Mutating an antibody Fv against a Pam3 gp18 domain protein

The starting design was an antibody Fv modelled against a cyanophage baseplate Pam3 plug gp18 domain-containing protein from Morganellaceae.

Target sequence: MIYKIPVSNEPIQEQLFTVFGMNLRLTLYYNQLSKGWQFDLFDANNNRMITQMQGLAVNAPSLIEKNLPFIFLLSDKSRFGINAIAQNELGERLLLYIVDKGVWHETIWQTA

Starting Fv: VH: QVQLQESGPGLVKPSQTLSLTCSFSGFSSSDNSLGVGWIRQPSGKGLEWLAYILDNGLMLYNPSLKSRLTISKDTSKNQVSLKITSVTAADTAVYFCAREESYKREYWGQGTLVTVSS VL: DIQMTQSTSSLSASVGDRVTITCRASQRVYNLLAWYQQKPGKAVKLLIYYASRLQSGVPSRFSGSGSGTDYTLTISSLQQEDFATYFCQQEWEIPYTFGQGTKLEIK

This is the structural model for those sequences.
Amino acid sequence: MIYKIPVSNEPIQEQLFTVFGMNLRLTLYYNQLSKGWQFDLFDANNNRMITQMQGLAVNAPSLIEKNLPFIFLLSDKSRFGINAIAQNELGERLLLYIVDKGVWHETIWQTA
Amino acid sequence: QVQLQESGPGLVKPSQTLSLTCSFSGFSSSDNSLGVGWIRQPSGKGLEWLAYILDNGLMLYNPSLKSRLTISKDTSKNQVSLKITSVTAADTAVYFCAREESYKREYWGQGTLVTVSS
Amino acid sequence: DIQMTQSTSSLSASVGDRVTITCRASQRVYNLLAWYQQKPGKAVKLLIYYASRLQSGVPSRFSGSGSGTDYTLTISSLQQEDFATYFCQQEWEIPYTFGQGTKLEIK
Repeated sequence: MIYKIPVSNEPIQEQLFTVFGMNLRLTLYYNQLSKGWQFDLFDANNNRMITQMQGLAVNAPSLIEKNLPFIFLLSDKSRFGINAIAQNELGERLLLYIVDKGVWHETIWQTA
Repeated sequence: QVQLQESGPGLVKPSQTLSLTCSFSGFSSSDNSLGVGWIRQPSGKGLEWLAYILDNGLMLYNPSLKSRLTISKDTSKNQVSLKITSVTAADTAVYFCAREESYKREYWGQGTLVTVSS
Repeated sequence: DIQMTQSTSSLSASVGDRVTITCRASQRVYNLLAWYQQKPGKAVKLLIYYASRLQSGVPSRFSGSGSGTDYTLTISSLQQEDFATYFCQQEWEIPYTFGQGTKLEIK
């Protein structure tokens, strides 16, 4: 299972969705000091915070170390490998996916 | 102006591999949002999403067809290829490639008909 | 897979009519829904994305609305060039499934 999370470039935003039987609240916010996006993830089923103030890695998994059935993947569509992240790139050049942890290694790379 | 064009074999025999190529024109080498998907349409039927590839190595496949699909990209030639193995009559369709951005498929090719017949 | 259902497969209308086409998802798609126009021998044309955003270059007579599982495409005053087949597509869950299409025919 792979989901495309609707995101925008608003500096603080919240998304409510159900994936893998989990009712999740995702809060995304842009950190002007780090020049990157961070998130809080809340599990509404169990009324608990899974993580807070975690950075979103670009073209690499987030949450892979957690005991969750999924990872987050912030995909940069650019060919240029731009490392600096501007606030206005989320929802445009940068797309957020939730990916089944079991398929992450098999389905999201191309051999050189 | 951005344009996409599919090319394919026209006719393929059952059990063989179908190979398709999508060629791009009107793109600059600095185009940051180049992602390409494949969609097919059997005669008189609806559209079926097949696969997607992005420059960063992201590849997404329709799970029902994943074991038979291979998508690849040659950025030096501005081409994307799709292979479908072990074809049957059910794979007879018009095949489209499309540029996929964010939450939309902005530009589509004209489509190429592939018929699977002995 | 998320099934996208366009309950009307064919619709007859006249130039100047207001036309609505509906699309229902088997589960929530969080406004990740697009509308496409298809004519024989022509490339597929994007009309609406993100449920309600009009694609650049598409006439303002086209509009999209809806949320949750229920979405609509509206043509406020039908023109001769609008006779075509219209498809919805969800972009929330892979595979990104399409509706079966609604063919809009001249009355």

All structures and mutation effects here were computed, not measured. H: and L: mark the binder's heavy and light chains, and residues without a prefix belong to the target. Numbering is sequential along each chain.

CDR-H2 sat against the target's Lys77–Arg79 loop, Tyr97 and the tail around Ile108–Gln110. CDR-L3 made backbone hydrogen bonds with Ile2 and Lys4 of the N-terminal strand, with L:Trp92 spread across Tyr3–Pro6, Phe17 and Val19. CDR-H3 reached Lys4, Pro6, Gly91 and Glu92. Each trial was built on and compared with the best design so far, called the reference.

Trial 1. With H:S102R, predicted binding went down sharply. H:Ser102 had hydrogen-bonded to the backbone of Gly91 and Glu92, and through its own backbone to Lys4. The variant could not be placed reliably on the target. Arginine may simply have been too long for a site that suited a small polar residue.

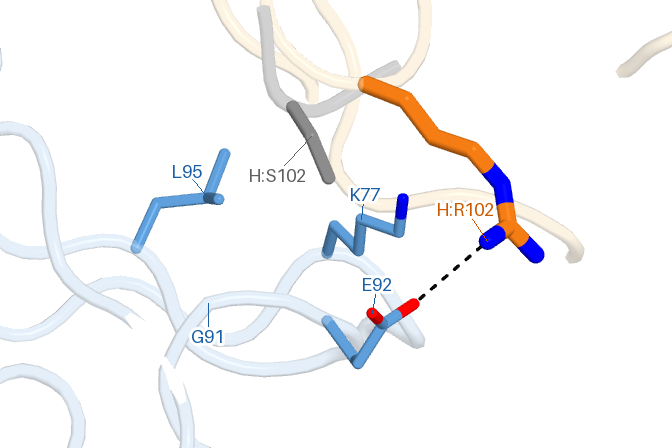
H:S102R near Lys77, Gly91, Glu92 and Leu95, with the old side chain gray, the new one orange and target residues blue, as in all close-ups. These views use one predicted model apiece and draw its polar contacts as dashes; the text counts only contacts that most of the models share.

Trial 2. What L:Y30G + L:E91D did to modelled binding was reduce it greatly. L:Tyr30 had rested on Phe17 and bonded to the Thr18 backbone, while L:Glu91 formed a salt bridge with Lys4. No dependable complex emerged. Glycine removes the ring and aspartate shortens the acid's reach, so either could have been responsible.

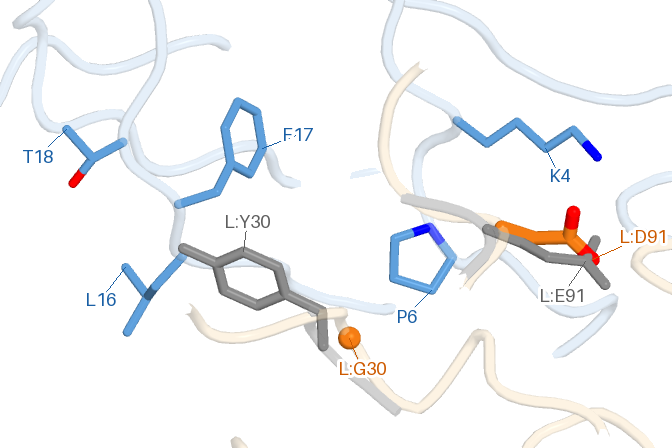
L:Y30G + L:E91D, shown with Lys4, Pro6, Phe17 and Thr18.

Trial 3. With H:L54M + H:N56D in place, predicted binding was far weaker than for the reference. H:Leu54 had touched Lys77, and H:Asn56 had hydrogen-bonded to Asn59, Ser75 and the Asp76 backbone. The new binding mode was uncertain. Aspartate lacks asparagine's donor group, a plausible problem here, although the two mutations were not separated.

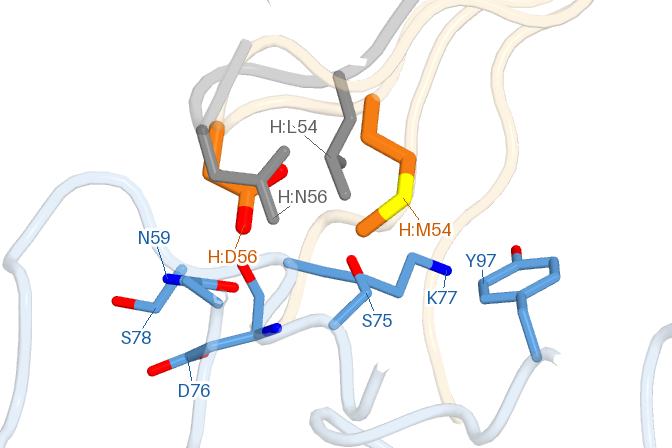
H:L54M + H:N56D laid onto the earlier design's pose, near Asn59, Ser75–Ser78 and Tyr97.

Trial 4. The binder was changed by H:K104N + L:W92F, and predicted binding improved, making this the reference. H:Asn104 grazed Gly91 and Glu92, whereas the lysine had no lasting contact. L:Phe92 kept the Tyr3 contact and Lys4 backbone bond but gave up tryptophan's broader packing. Elsewhere, H:Ser30 and H:Asn56 gained contacts with Lys77 and H:Leu34 with Arg93, while H:Tyr103 let go of Lys4 and Val7. The Fv may have settled more favorably, but neither mutation can be credited alone.

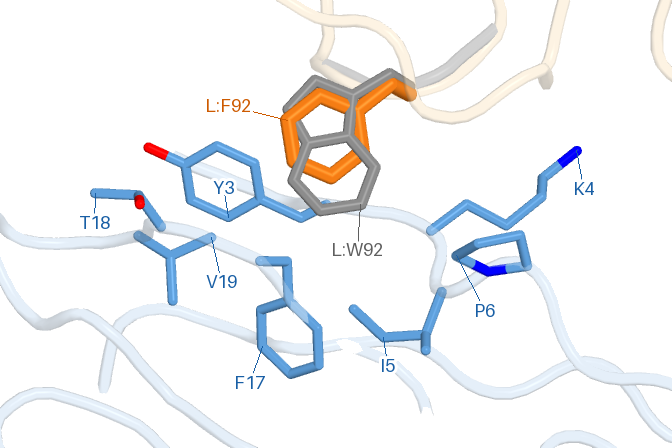
L:W92F beside Tyr3–Pro6 and Phe17–Val19.

Trial 5. When H:D31F + H:G57A was made, computed binding fell steeply. H:Asp31 had formed a salt bridge with Lys77, and phenylalanine found no steady partner. H:Ala57 touched Gln110 but lacked glycine's backbone hydrogen bond to it. Losing these polar interactions probably outweighed the contacts gained elsewhere.

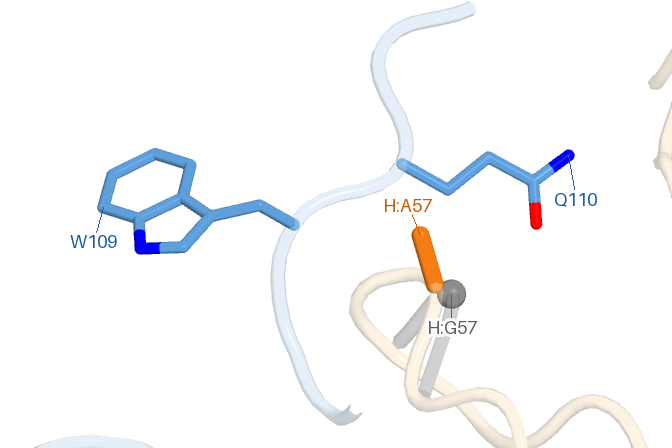
H:G57A beside Trp109 and Gln110.

Trial 6. The effect of L:F92D on predicted binding was a large reduction. L:Phe92 had lain against Tyr3 while bonding to the Lys4 backbone, and the aspartate variant had no well-defined placement. A small charged group probably suited this largely hydrophobic patch poorly.

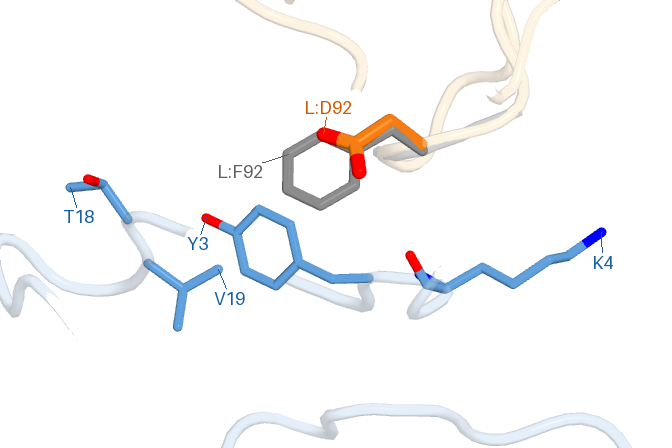
L:F92D laid onto the earlier design's pose, with Tyr3, Lys4, Thr18 and Val19.

Trial 7. With H:M59I in place, expected binding was about the same, and the reference was kept. Isoleucine retained methionine's backbone bond and packing with Ile108 but no longer reached Trp109 or Gln110. Those extra contacts apparently added little.

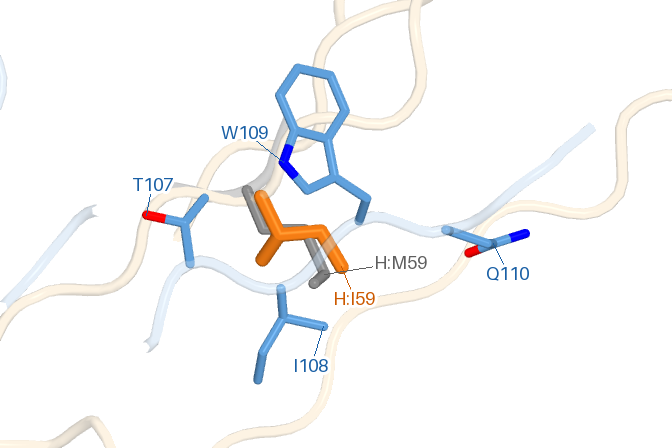
H:M59I alongside Thr107–Gln110.

Trial 8. After L:F92Y + L:E93L, predicted binding was impaired. L:Tyr92 kept phenylalanine's contacts and added packing against Lys4, while L:Leu93 touched Met1 and Tyr3 as glutamate had. Lys77 lost its bond to H:Ser30 but gained contact with H:Leu34. These changes did not clearly explain the decline.

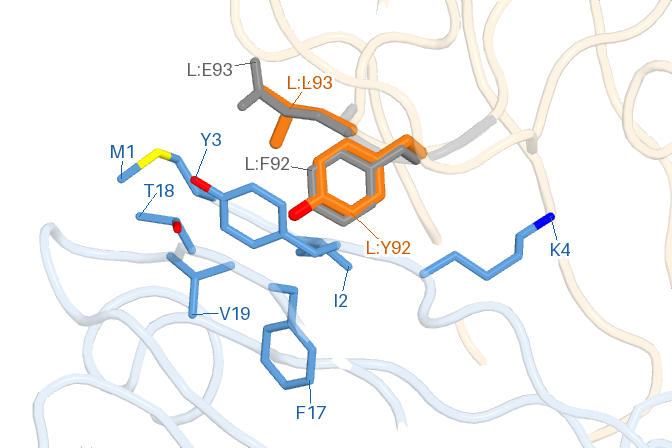
L:F92Y + L:E93L with Met1–Lys4 and Phe17–Val19.

Trial 9. Making H:L54Y sent modelled binding far down. In the reference, H:Leu54 lay against Tyr97, but with tyrosine no trustworthy arrangement was found. The rigid ring may have been too bulky for that space.

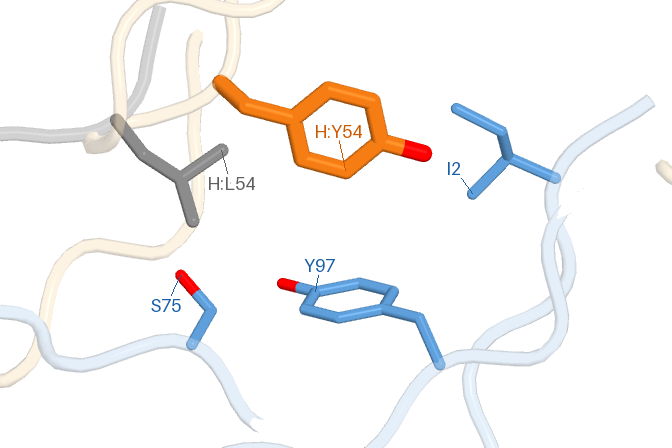
H:L54Y near Ile2, Ser75 and Tyr97.

Trial 10. What H:D55W did was greatly reduce predicted binding. H:Asp55 had sat against Lys77, in a loop that also carries Arg79, and the variant's position was unresolved. Tryptophan adds bulk and removes a negative charge beside this basic loop, and either could have hurt.

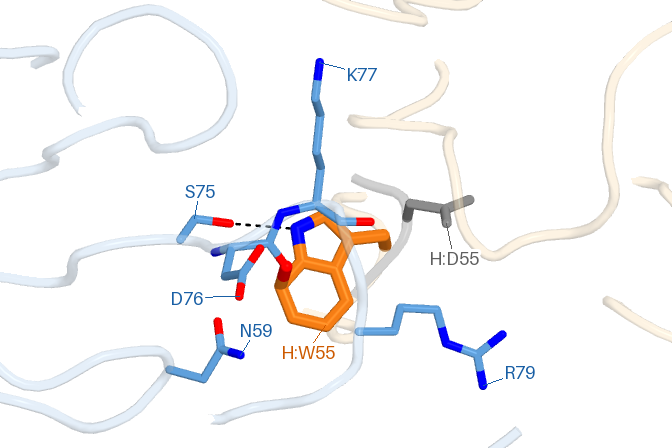
H:D55W with Asn59, Ser75–Lys77 and Arg79.

Trial 11. With H:M59A, computed binding was weaker than for the reference. Alanine lost both the packing along Ile108–Gln110 and the backbone bond to Ile108, and H:Lys73 lost its bond to Gln110. Since isoleucine had been tolerated, a sizeable hydrophobic side chain seemed to help hold the backbones together.

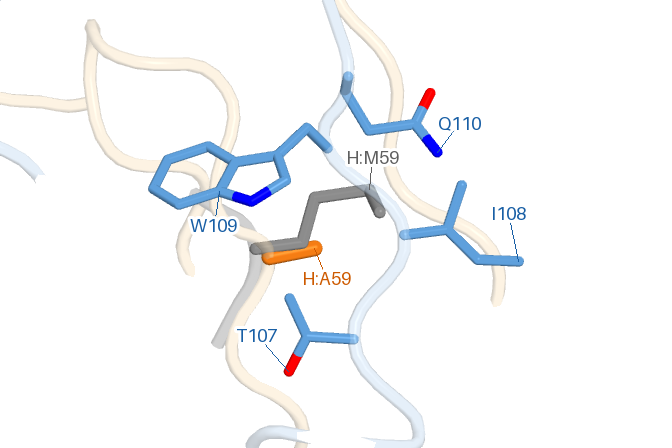
H:M59A alongside Thr107–Gln110.

Trial 12. The mutation H:D55R was followed by a severe loss of predicted binding. Aspartate had contacted Lys77, whereas arginine gave no reliable complex. Repulsion from Lys77 and Arg79 was plausible, though the tryptophan result suggested that extra size or loss of the acid could be enough.

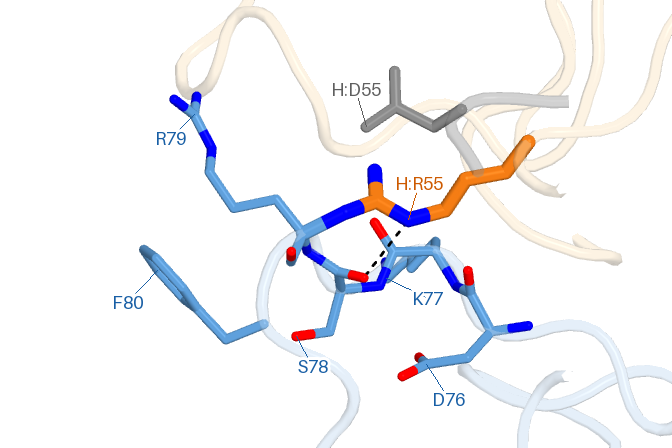
H:D55R beside the Asp76–Phe80 loop.

Trial 13. When H:L54E was made, predicted binding went up, and this became the reference. Glutamate kept leucine's contact with Tyr97, added hydrogen bonds to Ser75 and Tyr97, and lay against Lys77. H:Tyr52 also gained a hydrogen bond to Lys77, although H:Ser30 lost its own. The site apparently favored a flexible side chain whose tip could accept bonds from the target's hydroxyls near a positive charge.

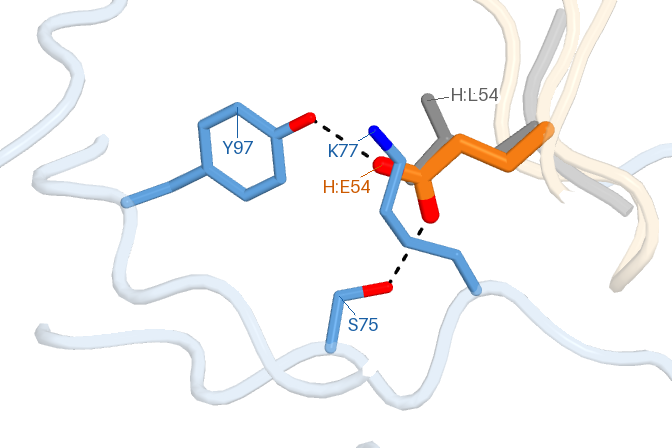
H:L54E with Ser75, Lys77 and Tyr97.

Trial 14. Relative to the reference, H:E54I + H:Y103S reduced modelled binding. H:Ile54 still touched Tyr97 but lost glutamate's hydrogen bonds and its Lys77 contact. H:Tyr103 had only brushed Glu92, and serine made no persistent contact. The lost bonds were the more obvious explanation, but the serine may have contributed.

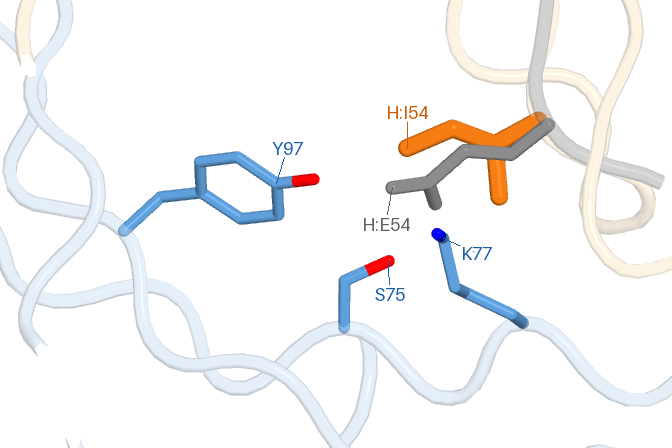
H:E54I with Ser75, Lys77 and Tyr97.

Trial 15. With H:Y103H + L:E93L in place, predicted binding was stronger, and both were carried into the reference. H:His103 bonded through its backbone to Glu92, which tyrosine had only skimmed. L:Leu93 kept the contacts with Met1 and Tyr3, reasonable neighbors for a nonpolar side chain. However, the same leucine was part of the weaker pair in trial 8, so its own contribution remained unclear.

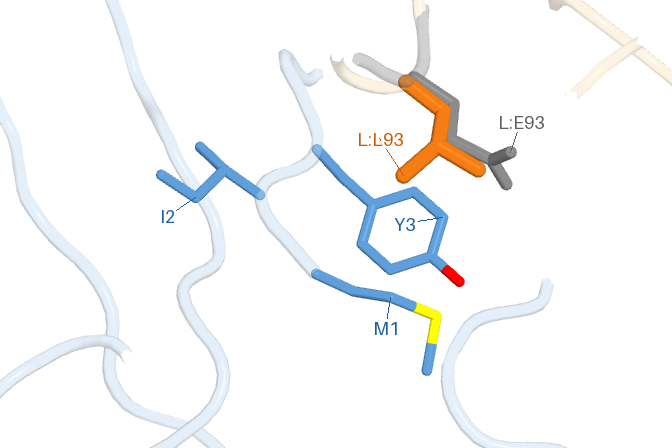
L:E93L beside Met1, Ile2 and Tyr3.

Trial 16. The binder was changed by H:D31T + L:F92W, with essentially no net effect on predicted binding, so the reference stayed. H:Thr31 touched Phe80 as aspartate had. L:Trp92 kept the Lys4 backbone bond and again extended beyond Tyr3 to Lys4–Pro6, Phe17 and Val19. Either the wider contact added little or the mutations offset each other.

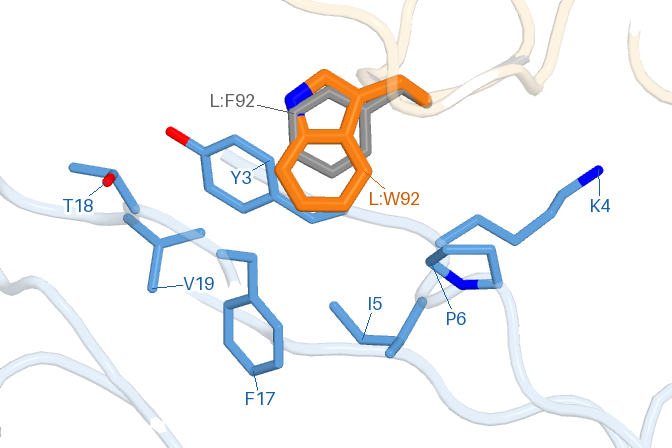
L:F92W beside Tyr3–Pro6 and Phe17–Val19.

Trial 17. On making H:L34A + H:E54V, computed binding dropped sharply. H:Ala34 still touched Lys77 but lost leucine's reach to Glu92 and Arg93. H:Val54 also kept only Lys77, giving up Ser75 and Tyr97, and H:Tyr52 lost its hold on Lys77. Shortening both side chains probably loosened the whole site around that lysine.

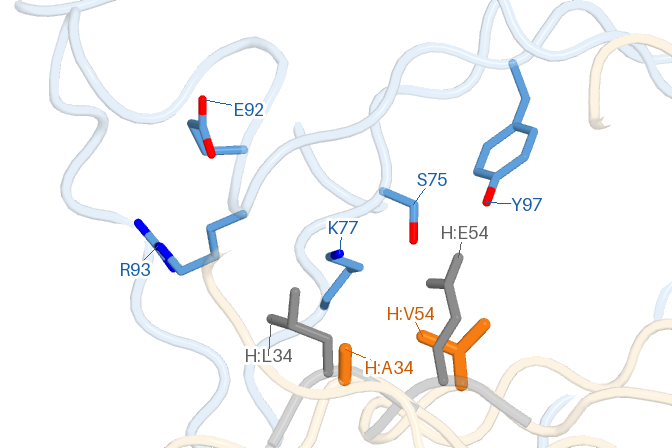
H:L34A + H:E54V with Ser75, Lys77, Glu92, Arg93 and Tyr97.

The best design overall came from trial 15 and carried H:L54E + H:Y103H + H:K104N + L:W92F + L:E93L. Its predicted binding was far better than that of the starting Fv, and its interface was modelled with confidence.

Final Fv: VH: QVQLQESGPGLVKPSQTLSLTCSFSGFSSSDNSLGVGWIRQPSGKGLEWLAYIEDNGLMLYNPSLKSRLTISKDTSKNQVSLKITSVTAADTAVYFCAREESHNREYWGQGTLVTVSS VL: DIQMTQSTSSLSASVGDRVTITCRASQRVYNLLAWYQQKPGKAVKLLIYYASRLQSGVPSRFSGSGSGTDYTLTISSLQQEDFATYFCQQEFLIPYTFGQGTKLEIK

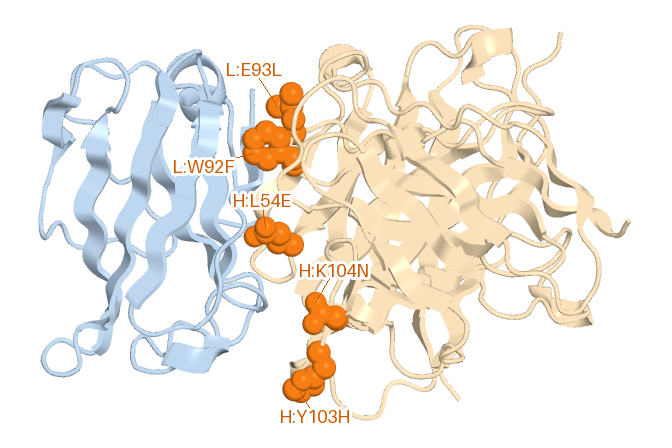
The whole final complex, with the target pale blue, the binder pale orange and side chains that differ from the start as orange spheres.

For this target, the predictions favored acidic and polar side chains facing the Ser75–Arg79 stretch. In the final model, H:Glu54 bonded to Ser75 and Tyr97, and it was the only improvement traced to a single mutation. H:Asp55 paired with Arg79, H:Asn56 bonded to Ser75 and the loop backbone, and H:Leu34, H:Tyr52 and H:Glu100 surrounded Lys77.

The target's two ends were held by backbone hydrogen bonds with hydrophobic support. At the C-terminal tail, the models favored methionine or isoleucine at H:59 against Ile108, with H:Gly57 bonding to Gln110. At the N-terminal strand, they favored an aromatic residue at L:92, phenylalanine or possibly tryptophan, with L:Ile94 bonding to Ile2 and L:Tyr30 covering Phe17.

The predictions argued against tyrosine at H:54, bulky or positive residues at H:55, alanine at H:59, arginine at H:102 and aspartate at L:92. Swapping H:Glu54 for a nonpolar residue, or altering H:Leu34, H:Asn56, H:Gly57, L:Tyr30 or L:Glu91, also looked risky, although that evidence came only from paired mutations.